Scientist: The target is a MerR-family DNA-binding transcriptional regulator from Bacillales, possibly one domain of it.
Target sequence: MKIGELSRRTGASIRSLRYYEAQGLIAPLRESNGYREYSPMAEDQVRTIRFYLQLGLTTEQIAGFLNCVLSRPETFCTEVLPVYESKLADIEAQIAQLKRIRDNLVDRISSFRGESEQGEGVSTRDERSERYEF
Starting nanobody, numbered straight along the chain: QVQLVESGGGLVQAGGSLRLSCAASRSISSLEFMGWYRQAPGKQRELVADIFFDGGTMYADSVKGRFTIARDNAKNTAYLQMNSLKPEDTAVYYCNAETDGGNPEELWGQGTQVTVSS

Folding the sequences together gives this model.
């Protein structure tokens, strides 16, 4: 199939398909007069690449196990688990950082309420489900 | 709705440098890619450089080693650093992007003129 048909079948842009090819994740069957033709296998390759990209993996990481997961159940591909564990650890670190930022903002907002509580309650900007002692 | 605003074009002598900027009106992490096309008078528009969601980059062969694309997520901006400019780099440069998601939208900047004199 031509690159345009591959794009339509997979939802990947033509620019993304060229990027996957440059990274060695897909390859055309042949090049003739500047035209690329792809086997039906390329459709499965692109769908699989996009699945892992949506989990936040890079094309370099995907290249390390793509051929295995295309031919075997993922659980047999020993390179996948360390990549998942590393990505999960990165995500957990980001969540922890965002929680610290949120907690600091809650404390800063509470200081304004401590200064202004002496005659009035101010709740117009507050998230009522997260802050009740106020 | 995402908008692209370009800047940084102009006139420069051969061997000089320019940096193009393309600012998006929302987070560029929601874009599948950002990049530049260029079009010289009487020629077809050609891809110059792309930066993808995962930070990977691609370049046209004619600009490899001279041009560098990068992004700054805090400023929602992509940059094209153009070094060792040649008269054949003279063109209108267009920022281009595509949104991710179930209904992707292709976005184009207004274009900025780059002129390289001998």
């Amino acid at each position: 199939m031509k690159i345009g048909e591959l794009s339509r079948r997979t939802g990947a842009s033509i620019r993304s398909l060229r990027y996957y090819e440059a990274q060695g994740l897909i390859a055309p069957l042949r090049e003739s007069n500047g035209y690329r033709e792809y086997s039906p296998m390329a459709e499965d390759q692109v769908r699989t690449i996009r699945f892992y990209l949506q989990l936040g993996l890079t094309t370099e990481q995907i290249a390390g196990f793509l051929n295995c997961v295309l031919s075997r159940p993922e659980t047999f591909c020993t390179e996948v688990l360390p990549v998942y564990e590393s990505k999960l650890a990165d995500i957990e670190a980001q969540i922890a950082q965002l929680k610290r930022i949120r907690d600091n903002l809650v404390d800063r907002i509470s200081s304004f309420r401590g200064e202004s509580e002496q005659g009035e309650g101010v709740s117009t900007r507050d998230e009522r489900s997260e802050r009740y002692e106020f | 709705q995402v908008q692209l605003v370009e800047s940084g074009g102009g006139l420069v002598q051969a061997g000089g440098s320019l940096r193009l900027s393309c600012a998006a009106s929302r987070s560029i992490s929601s874009l599948e890619f950002m990049g530049w096309y260029r079009q010289a008078p009487g020629k077809q528009r050609e891809l110059v450089a792309d930066i993808f969601f995962d930070g990977g980059t691609m370049y046209a062969d004619s600009v490899k080693g001279r041009f560098t694309i990068a992004r700054d997520n805090a400023k929602n901006t992509a940059y094209l650093q153009m070094n060792s400019l040649k008269p054949e780099d003279t063109a209108v440069y267009y920022c281009n992007a595509e949104t991710d998601g179930g209904n992707p939208e292709e976005l184009w900047g207004q274009g900025t003129q780059v002129t390289v004199s001998s």
Nothing here is measured: the structures are computed, and each effect comes from comparing how a structure prediction model scores the interfaces.

My supervisor wants this checked: with E to Q at position 32, F to N at position 33, G to T at position 35 and G to P at position 56, is the mutant a better binder than the parent sequence?

Colleague: No, it's predicted to be a poorer binder. In the parent sequence, the binder's E32, in CDR1, hydrogen-bonds to the target's S16 and forms a salt bridge with its R50. Next to it, F33 packs against the target's R15. G35 has no steady contact, and G56, in CDR2, only grazes the target's Y19. The model doesn't settle on a pose for the mutant, so its new contacts can't be read. One plausible factor is that Q is uncharged and can't keep the salt bridge, but four swaps came together and none can be singled out. The parent sequence stays as it was.

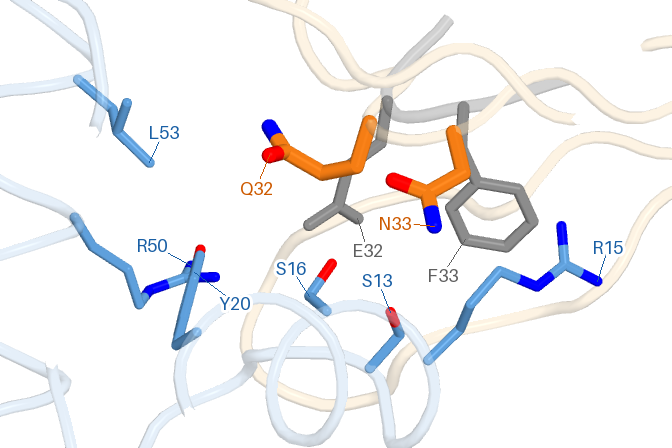
Close-up of E to Q at position 32 and F to N at position 33, with old side chains gray, new ones orange and the target's residues, including R15, S16 and R50, blue. The close-ups each come from a single predicted structure, whose polar contacts are dashed; the description keeps to bonds found in a majority of the models.

Scientist: Do F to W at position 33, M to N at position 34, D to N at position 50 and D to E at position 54 strengthen how the binder holds onto the target?

Colleague: No, binding is predicted to get weaker. Two CDR2 acids are involved. The binder's D50 forms a salt bridge with the target's R15. Its D54 hydrogen-bonds to the target's Y19 and T59, including the backbone of T59, and packs on Y19 and T58. In CDR1, F33 lies against R15, while M34 has no steady contact. The mutant's pose is too uncertain to show what replaces all this. E at 54 keeps the charge but is longer than D, so it may not fit the same contacts. The swaps weren't separated, so that remains a guess, and none is kept.

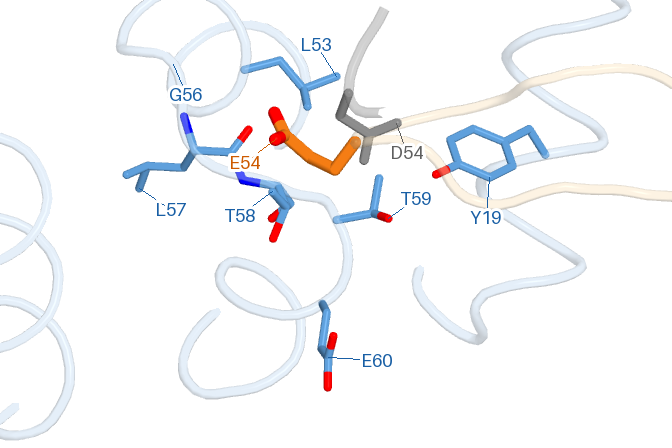
Close-up of D to E at position 54, laid onto the earlier design's pose, with the target's Y19, T58 and T59 among the residues drawn.

Scientist: Which better describes the mutant with G to N at position 35 and T to V at position 57: a stronger binder than the parent sequence, or a weaker one?

Colleague: A weaker one, by prediction. Neither residue does much at the interface beforehand. The binder's G35, in CDR1, has no steady contact with the target, and T57, in CDR2, just brushes the target's Y19. The model gives no reliable pose for the mutant, and the old contacts don't explain the drop. The parent sequence is unchanged.

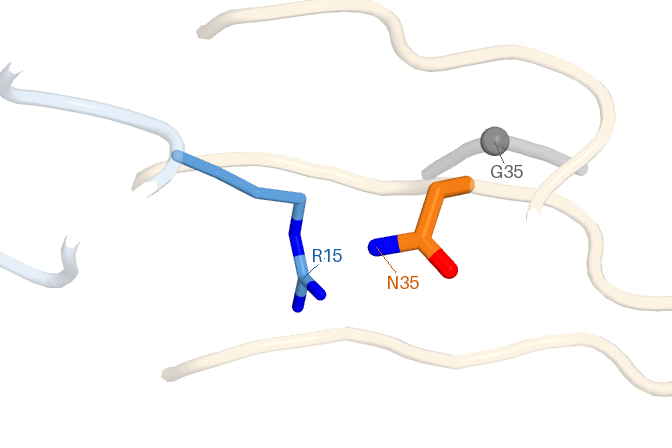
Close-up of G to N at position 35, with the target's R15 drawn.

Scientist: What happens to binding with the single swap E to V at position 98?

Colleague: It likely goes down. The binder's E98 is in CDR3, where it makes only slight contact with the target's S13. No trustworthy pose comes out for V98. So small a contact doesn't account for much, but V is uncharged, and losing a negative charge near the target's R15 may matter. With only one swap, the predicted loss does belong to this position. E98 stays.

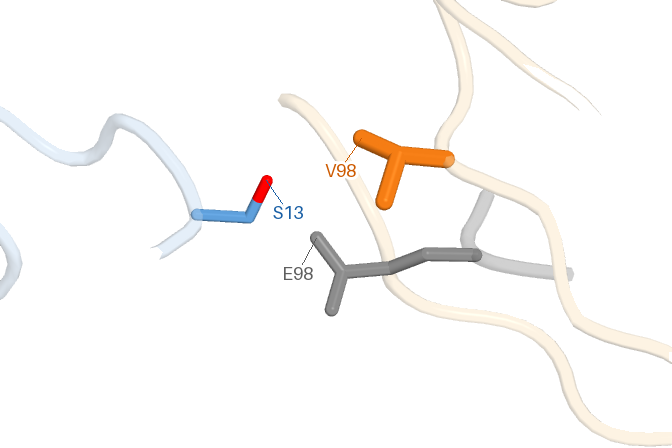
Close-up of E to V at position 98, with the target's S13 drawn.

Scientist: Is the mutant with E to N at position 32, F to L at position 33, G to A at position 56 and N to L at position 96 a better binder than the parent sequence?

Colleague: No, the predictions make it a poorer one. Three of these positions touch arginines on the target: the binder's E32 pairs with R50 as well as bonding to S16, F33 packs on R15, and N96, in CDR3, hydrogen-bonds to R15. G56 merely skims Y19. The mutant's placement on the target is unresolved. L at 96 is nonpolar and can't make the hydrogen bond that N96 made, which may contribute, though the four swaps can't be told apart. None is carried forward.

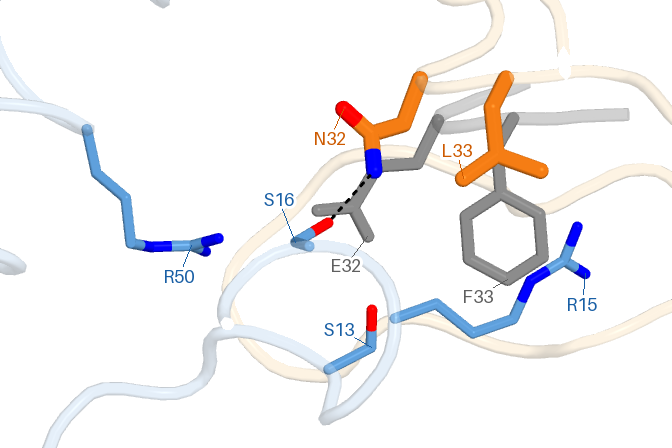
Close-up of E to N at position 32 and F to L at position 33, with the target's S13, R15, S16 and R50 drawn.

Scientist: Do S to L at position 29 and N to D at position 96 strengthen the binder's hold?

Colleague: Yes, they're predicted to strengthen binding. In CDR3, the binder's N96 had a hydrogen bond to the target's R15; D96 has a salt bridge with it instead. A negative charge facing an arginine is a sensible reason for the gain. Position 29, in CDR1, has no steady contact before or after, so its share is unknown. The rest of the interface moves too: F33 now packs on the target's S16 and Y19, and F52 on L53, while E32 loses its salt bridge with R50, and Y37 and F52 lose their packing on R15. Both swaps carry forward, so the parent sequence now has L29 and D96.

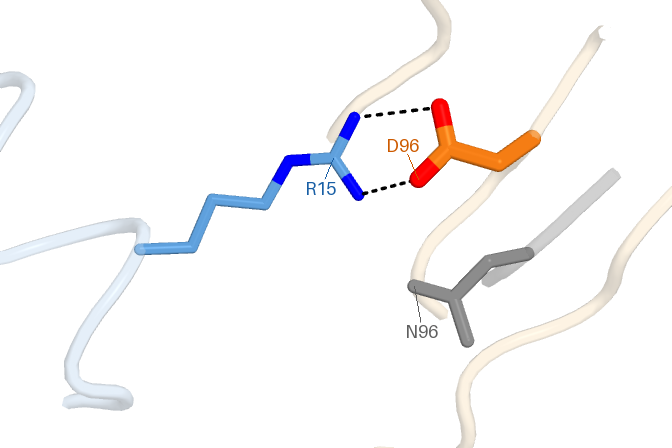
Close-up of N to D at position 96, with the target's R15 drawn.

Scientist: On that new parent sequence, is the mutant with D to N at position 50 a stronger binder or a weaker one?

Colleague: A much weaker one, by prediction. The binder's D50, in CDR2, makes a salt bridge with the target's R15. N is about the same size and still polar, but it has no charge, so that salt bridge can't form. In this parent sequence, that is a likely cause of the loss, although the model offers no firm pose to confirm it. This was a lone swap, so the effect is its own. D50 stays.

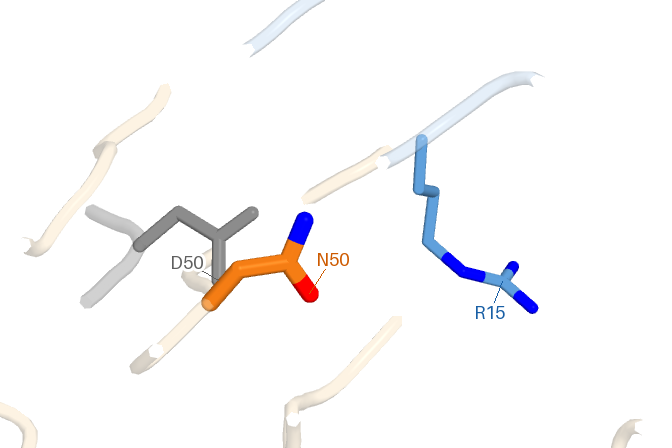
Close-up of D to N at position 50, with the target's R15 drawn.

Scientist: What happens to binding with D to Q at position 50 and E to K at position 98?

Colleague: It likely goes down, and by a lot. The binder's D50 still holds the target's R15 through a salt bridge. In this parent sequence, E98 also does more than it did at the start: it hydrogen-bonds to the target's S13 and packs on R15. The mutant has no dependable pose. K puts a positive charge where a negative one sat beside an arginine, so repulsion is a fair suspicion, but the two swaps are not separated. Neither is kept.

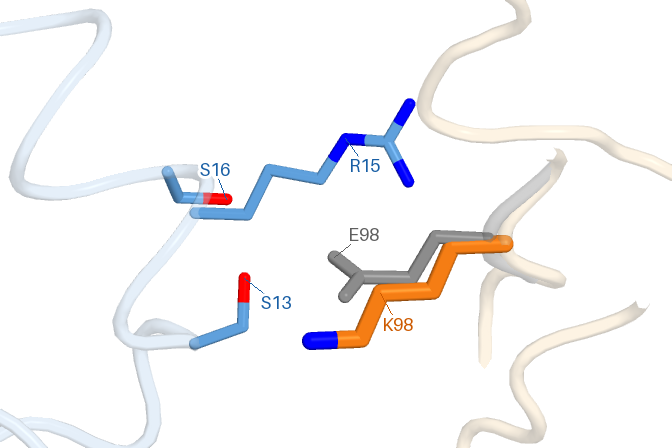
Close-up of E to K at position 98, laid onto the earlier design's pose, with the target's S13, R15 and S16 drawn.

Scientist: Is the mutant with E to W at position 32, D to L at position 54, T to F at position 57 and D to Y at position 96 a better binder than the parent sequence?

Colleague: No, it's predicted to be a far poorer binder. At this stage, the binder's E32 hydrogen-bonds to the target's S16, D54 hydrogen-bonds to Y19 and T59, and D96 forms its salt bridge with R15. T57 only touches the edge of Q23. The mutant's pose can't be relied on. Three acids give way to large uncharged side chains, which probably costs polar and charged contacts, though no single swap can be blamed. The parent sequence stands.

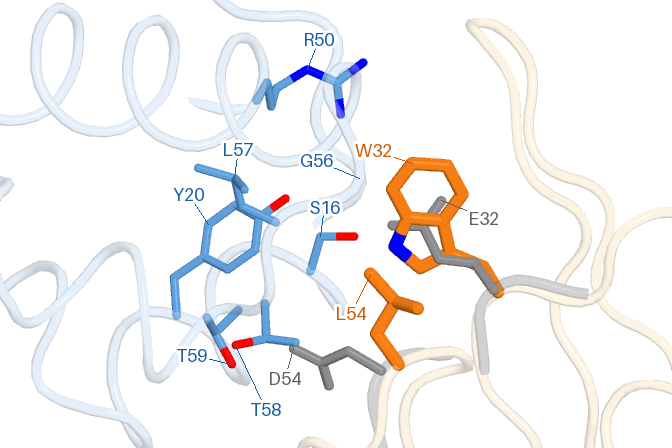
Close-up of D to L at position 54 and E to W at position 32, laid onto the earlier design's pose, with the target's S16, R50, T58 and T59 among the residues drawn.

Scientist: Do D to Y at position 50, D to A at position 54, M to I at position 58 and E to D at position 98 strengthen binding?

Colleague: No, binding is predicted to get much weaker. The binder's D50 and D54 bring the salt bridge with the target's R15 and the hydrogen bonds to Y19 and T59. M58, also in CDR2, packs on the target's Y19 and A22, and E98 bonds to S13. Again, the mutant yields no clear pose. A at 54 has no polar group in its side chain, so it can't replace D54's hydrogen bonds; that may be part of the loss. E to D at 98 keeps the charge, but its own effect is hidden among the others. All four are dropped.

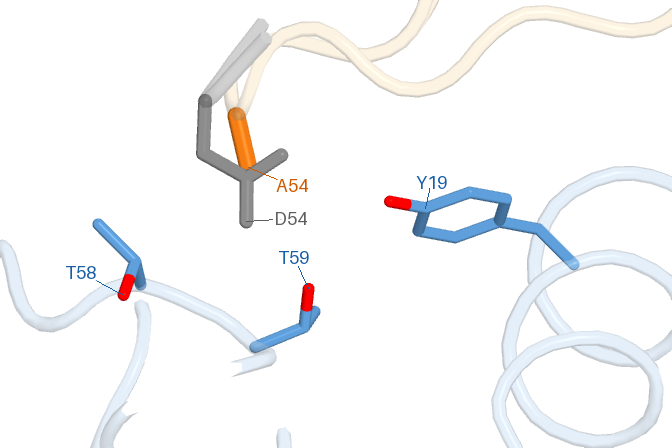
Close-up of D to A at position 54, with the target's Y19, T58 and T59 drawn.

Scientist: And the mutant with E to V at position 32, D to N at position 54, P to R at position 104 and E to Y at position 106: stronger than the parent sequence, or weaker?

Colleague: Far weaker, according to the predictions. The binder's E32 bonds to the target's S16, and D54 to Y19 and T59. In CDR3, E106 has a salt bridge with R15, while P104 scarcely meets S13. The model can't place the mutant with any certainty. Together, the swaps remove three negative charges and add a positive one near the target's arginines, a plausible reason for a large loss. How it divides among them is unknown. The parent sequence doesn't change.

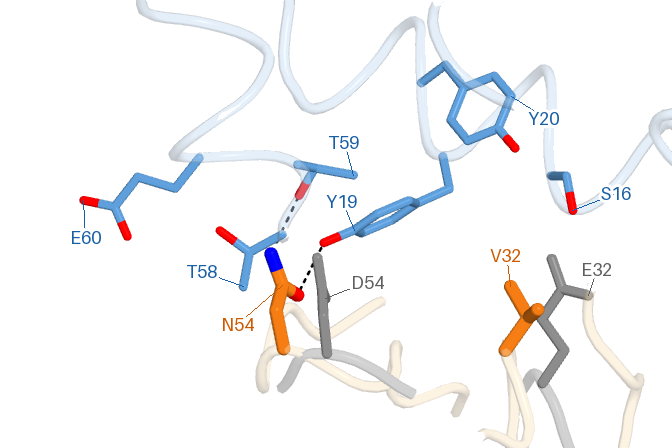
Close-up of D to N at position 54 and E to V at position 32, with the target's S16, Y19, T58 and T59 among the residues drawn.

Scientist: What happens to binding with D to S at position 50, D to L at position 100, G to N at position 102 and E to I at position 105?

Colleague: It likely goes up, by a wide margin. In CDR2, the binder's S50 trades the salt bridge with the target's R15 for a hydrogen bond. In CDR3, L100 now packs on the target's L53 and N102 hydrogen-bonds to Q54, where D100 and G102 had no steady contact. I105 still has none. Elsewhere, E32 regains its salt bridge with R50 and adds a hydrogen bond to Y20, and Y37 hydrogen-bonds to R15. F33 loses its packing on S16 and Y19, and F52 its packing on L53. Nonpolar L100 meeting nonpolar L53 is a reasonable part of the explanation, but the four swaps share the credit. All of them join the parent sequence.

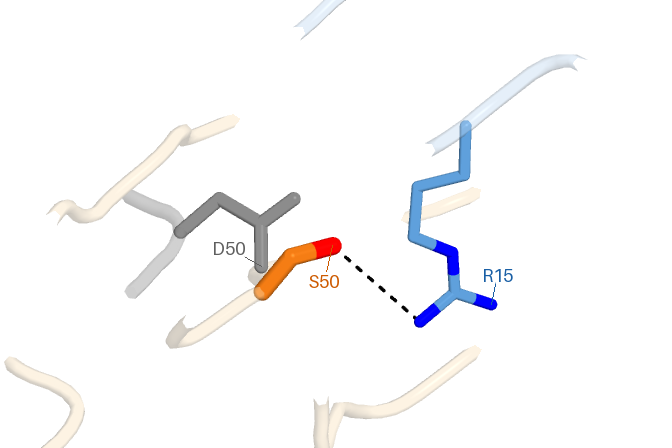
Close-up of D to S at position 50, with the target's R15 drawn.

Scientist: With those in place, is the mutant with S to I at position 30 a better binder than the parent sequence?

Colleague: Yes, it's the better binder by prediction. The residue is in CDR1 and has no steady contact with the target as either S or I. The one gain is elsewhere: the binder's F52 now also packs on the target's S16. That is a thin explanation, so the cause stays open, but the gain belongs to this lone swap. I30 carries forward.

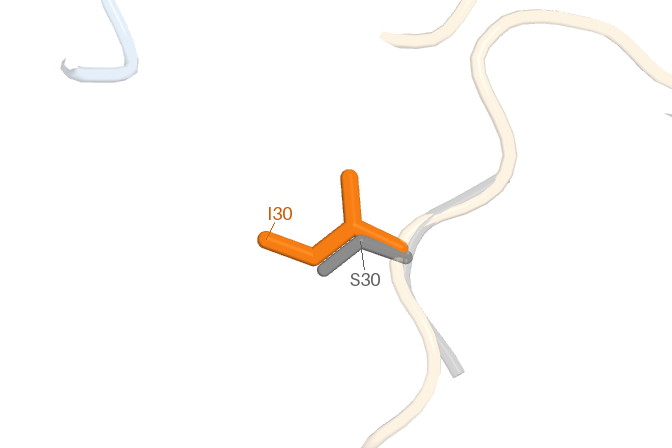
Close-up of S to I at position 30, where no target residue is close enough to be drawn.

Scientist: Do E to L at position 32, D to N at position 96, L to F at position 100 and G to S at position 101 strengthen the hold on the target?

Colleague: No, binding is predicted to become far weaker. The binder's E32 had hydrogen bonds to the target's S16 and Y20 and a salt bridge with R50; L32 just grazes S16. N96 keeps only a hydrogen bond to R15 in place of D96's salt bridge. By contrast, F100 still packs on L53 and Q54, and the backbone of residue 101 still hydrogen-bonds to R50. The whole pose shifts as well, and Y37, L47 and F52 lose their packing on R15. Losing two negative charges that faced arginines is the likeliest reason, though the swaps weren't tested apart. The parent sequence is kept.

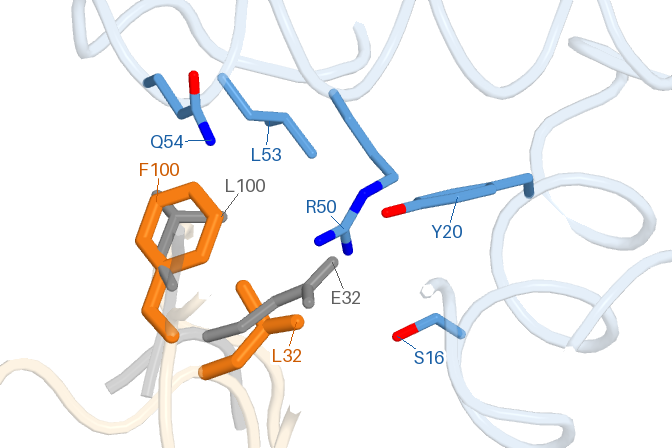
Close-up of L to F at position 100 and E to L at position 32, with the target's S16, Y20, R50, L53 and Q54 drawn.

Scientist: Which describes the mutant with E to Y at position 98: a stronger binder than the parent sequence, or a weaker one?

Colleague: A weaker one, by prediction, even though it gains contacts. The binder's E98 barely reaches the target's S13 here, whereas Y98 packs on S13 and hydrogen-bonds to the backbone of G11. F33 and P104 pick up packing too. Against that, G101 loses its backbone hydrogen bond to R50. Y also lacks E's negative charge, which may count near these arginines. E98 stays.

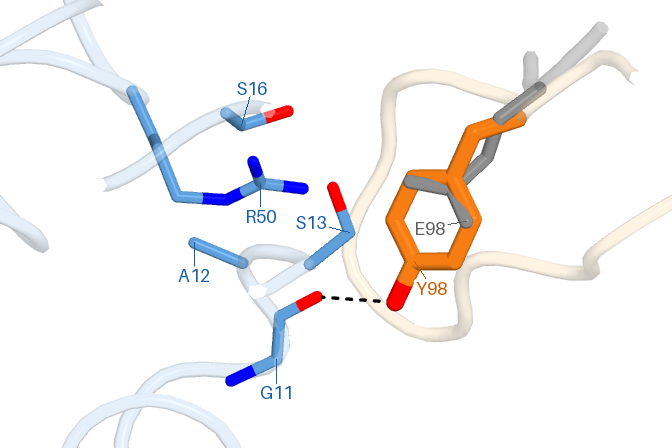
Close-up of E to Y at position 98, with the target's G11, S13, S16 and R50 among the residues drawn.

Scientist: So which design is the best overall?

Colleague: The parent sequence that gained I30. Compared with the start, it carries L29, I30, S50, D96, L100, N102 and I105, and its predicted binding is far stronger.
Final design: QVQLVESGGGLVQAGGSLRLSCAASRSILILEFMGWYRQAPGKQRELVASIFFDGGTMYADSVKGRFTIARDNAKNTAYLQMNSLKPEDTAVYYCDAETLGNNPIELWGQGTQVTVSS

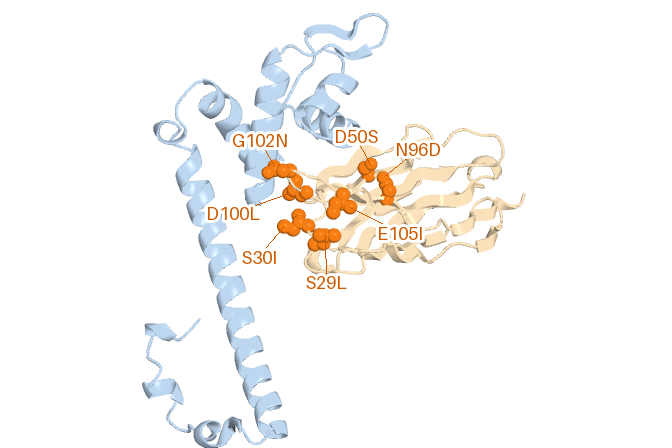
The whole final complex, with the target pale blue, the binder pale orange and the side chains that differ from the start shown as orange spheres.

Scientist: What does this target want from a binder?

Colleague: Mostly, the predictions favor acids facing its arginines, R15 and R50. At binder position 96, D looks best: N came before a gain and returned in a losing group, and L and Y also sat in losing groups. At 32, E meets R50 and S16, and every group that replaced it lost. At 98, keep E: V and Y each lost on their own, though its contacts don't fully show why.

Position 50 is subtler. N alone cost a lot, yet S, which keeps a hydrogen bond to R15, came in with a large gain alongside three other swaps. The charge there can be given up in the right company, and S hasn't been tested alone.

At 54, D serves the target's Y19, T58 and T59. E, L, A and N all appeared in losing groups, so the predictions favor leaving it, without proving that it's essential. The same caution covers F33, which packs on R15.

At 100, a nonpolar side chain suits L53. L arrived with a gain, and F kept the contact within a group that lost. I30 helped without touching the target, so a residue can matter from outside the contact surface.

What to avoid is stripping acids from around R15 and R50, or putting positive charge there. And don't just count contacts: Y98 gained some and was still predicted to bind more weakly.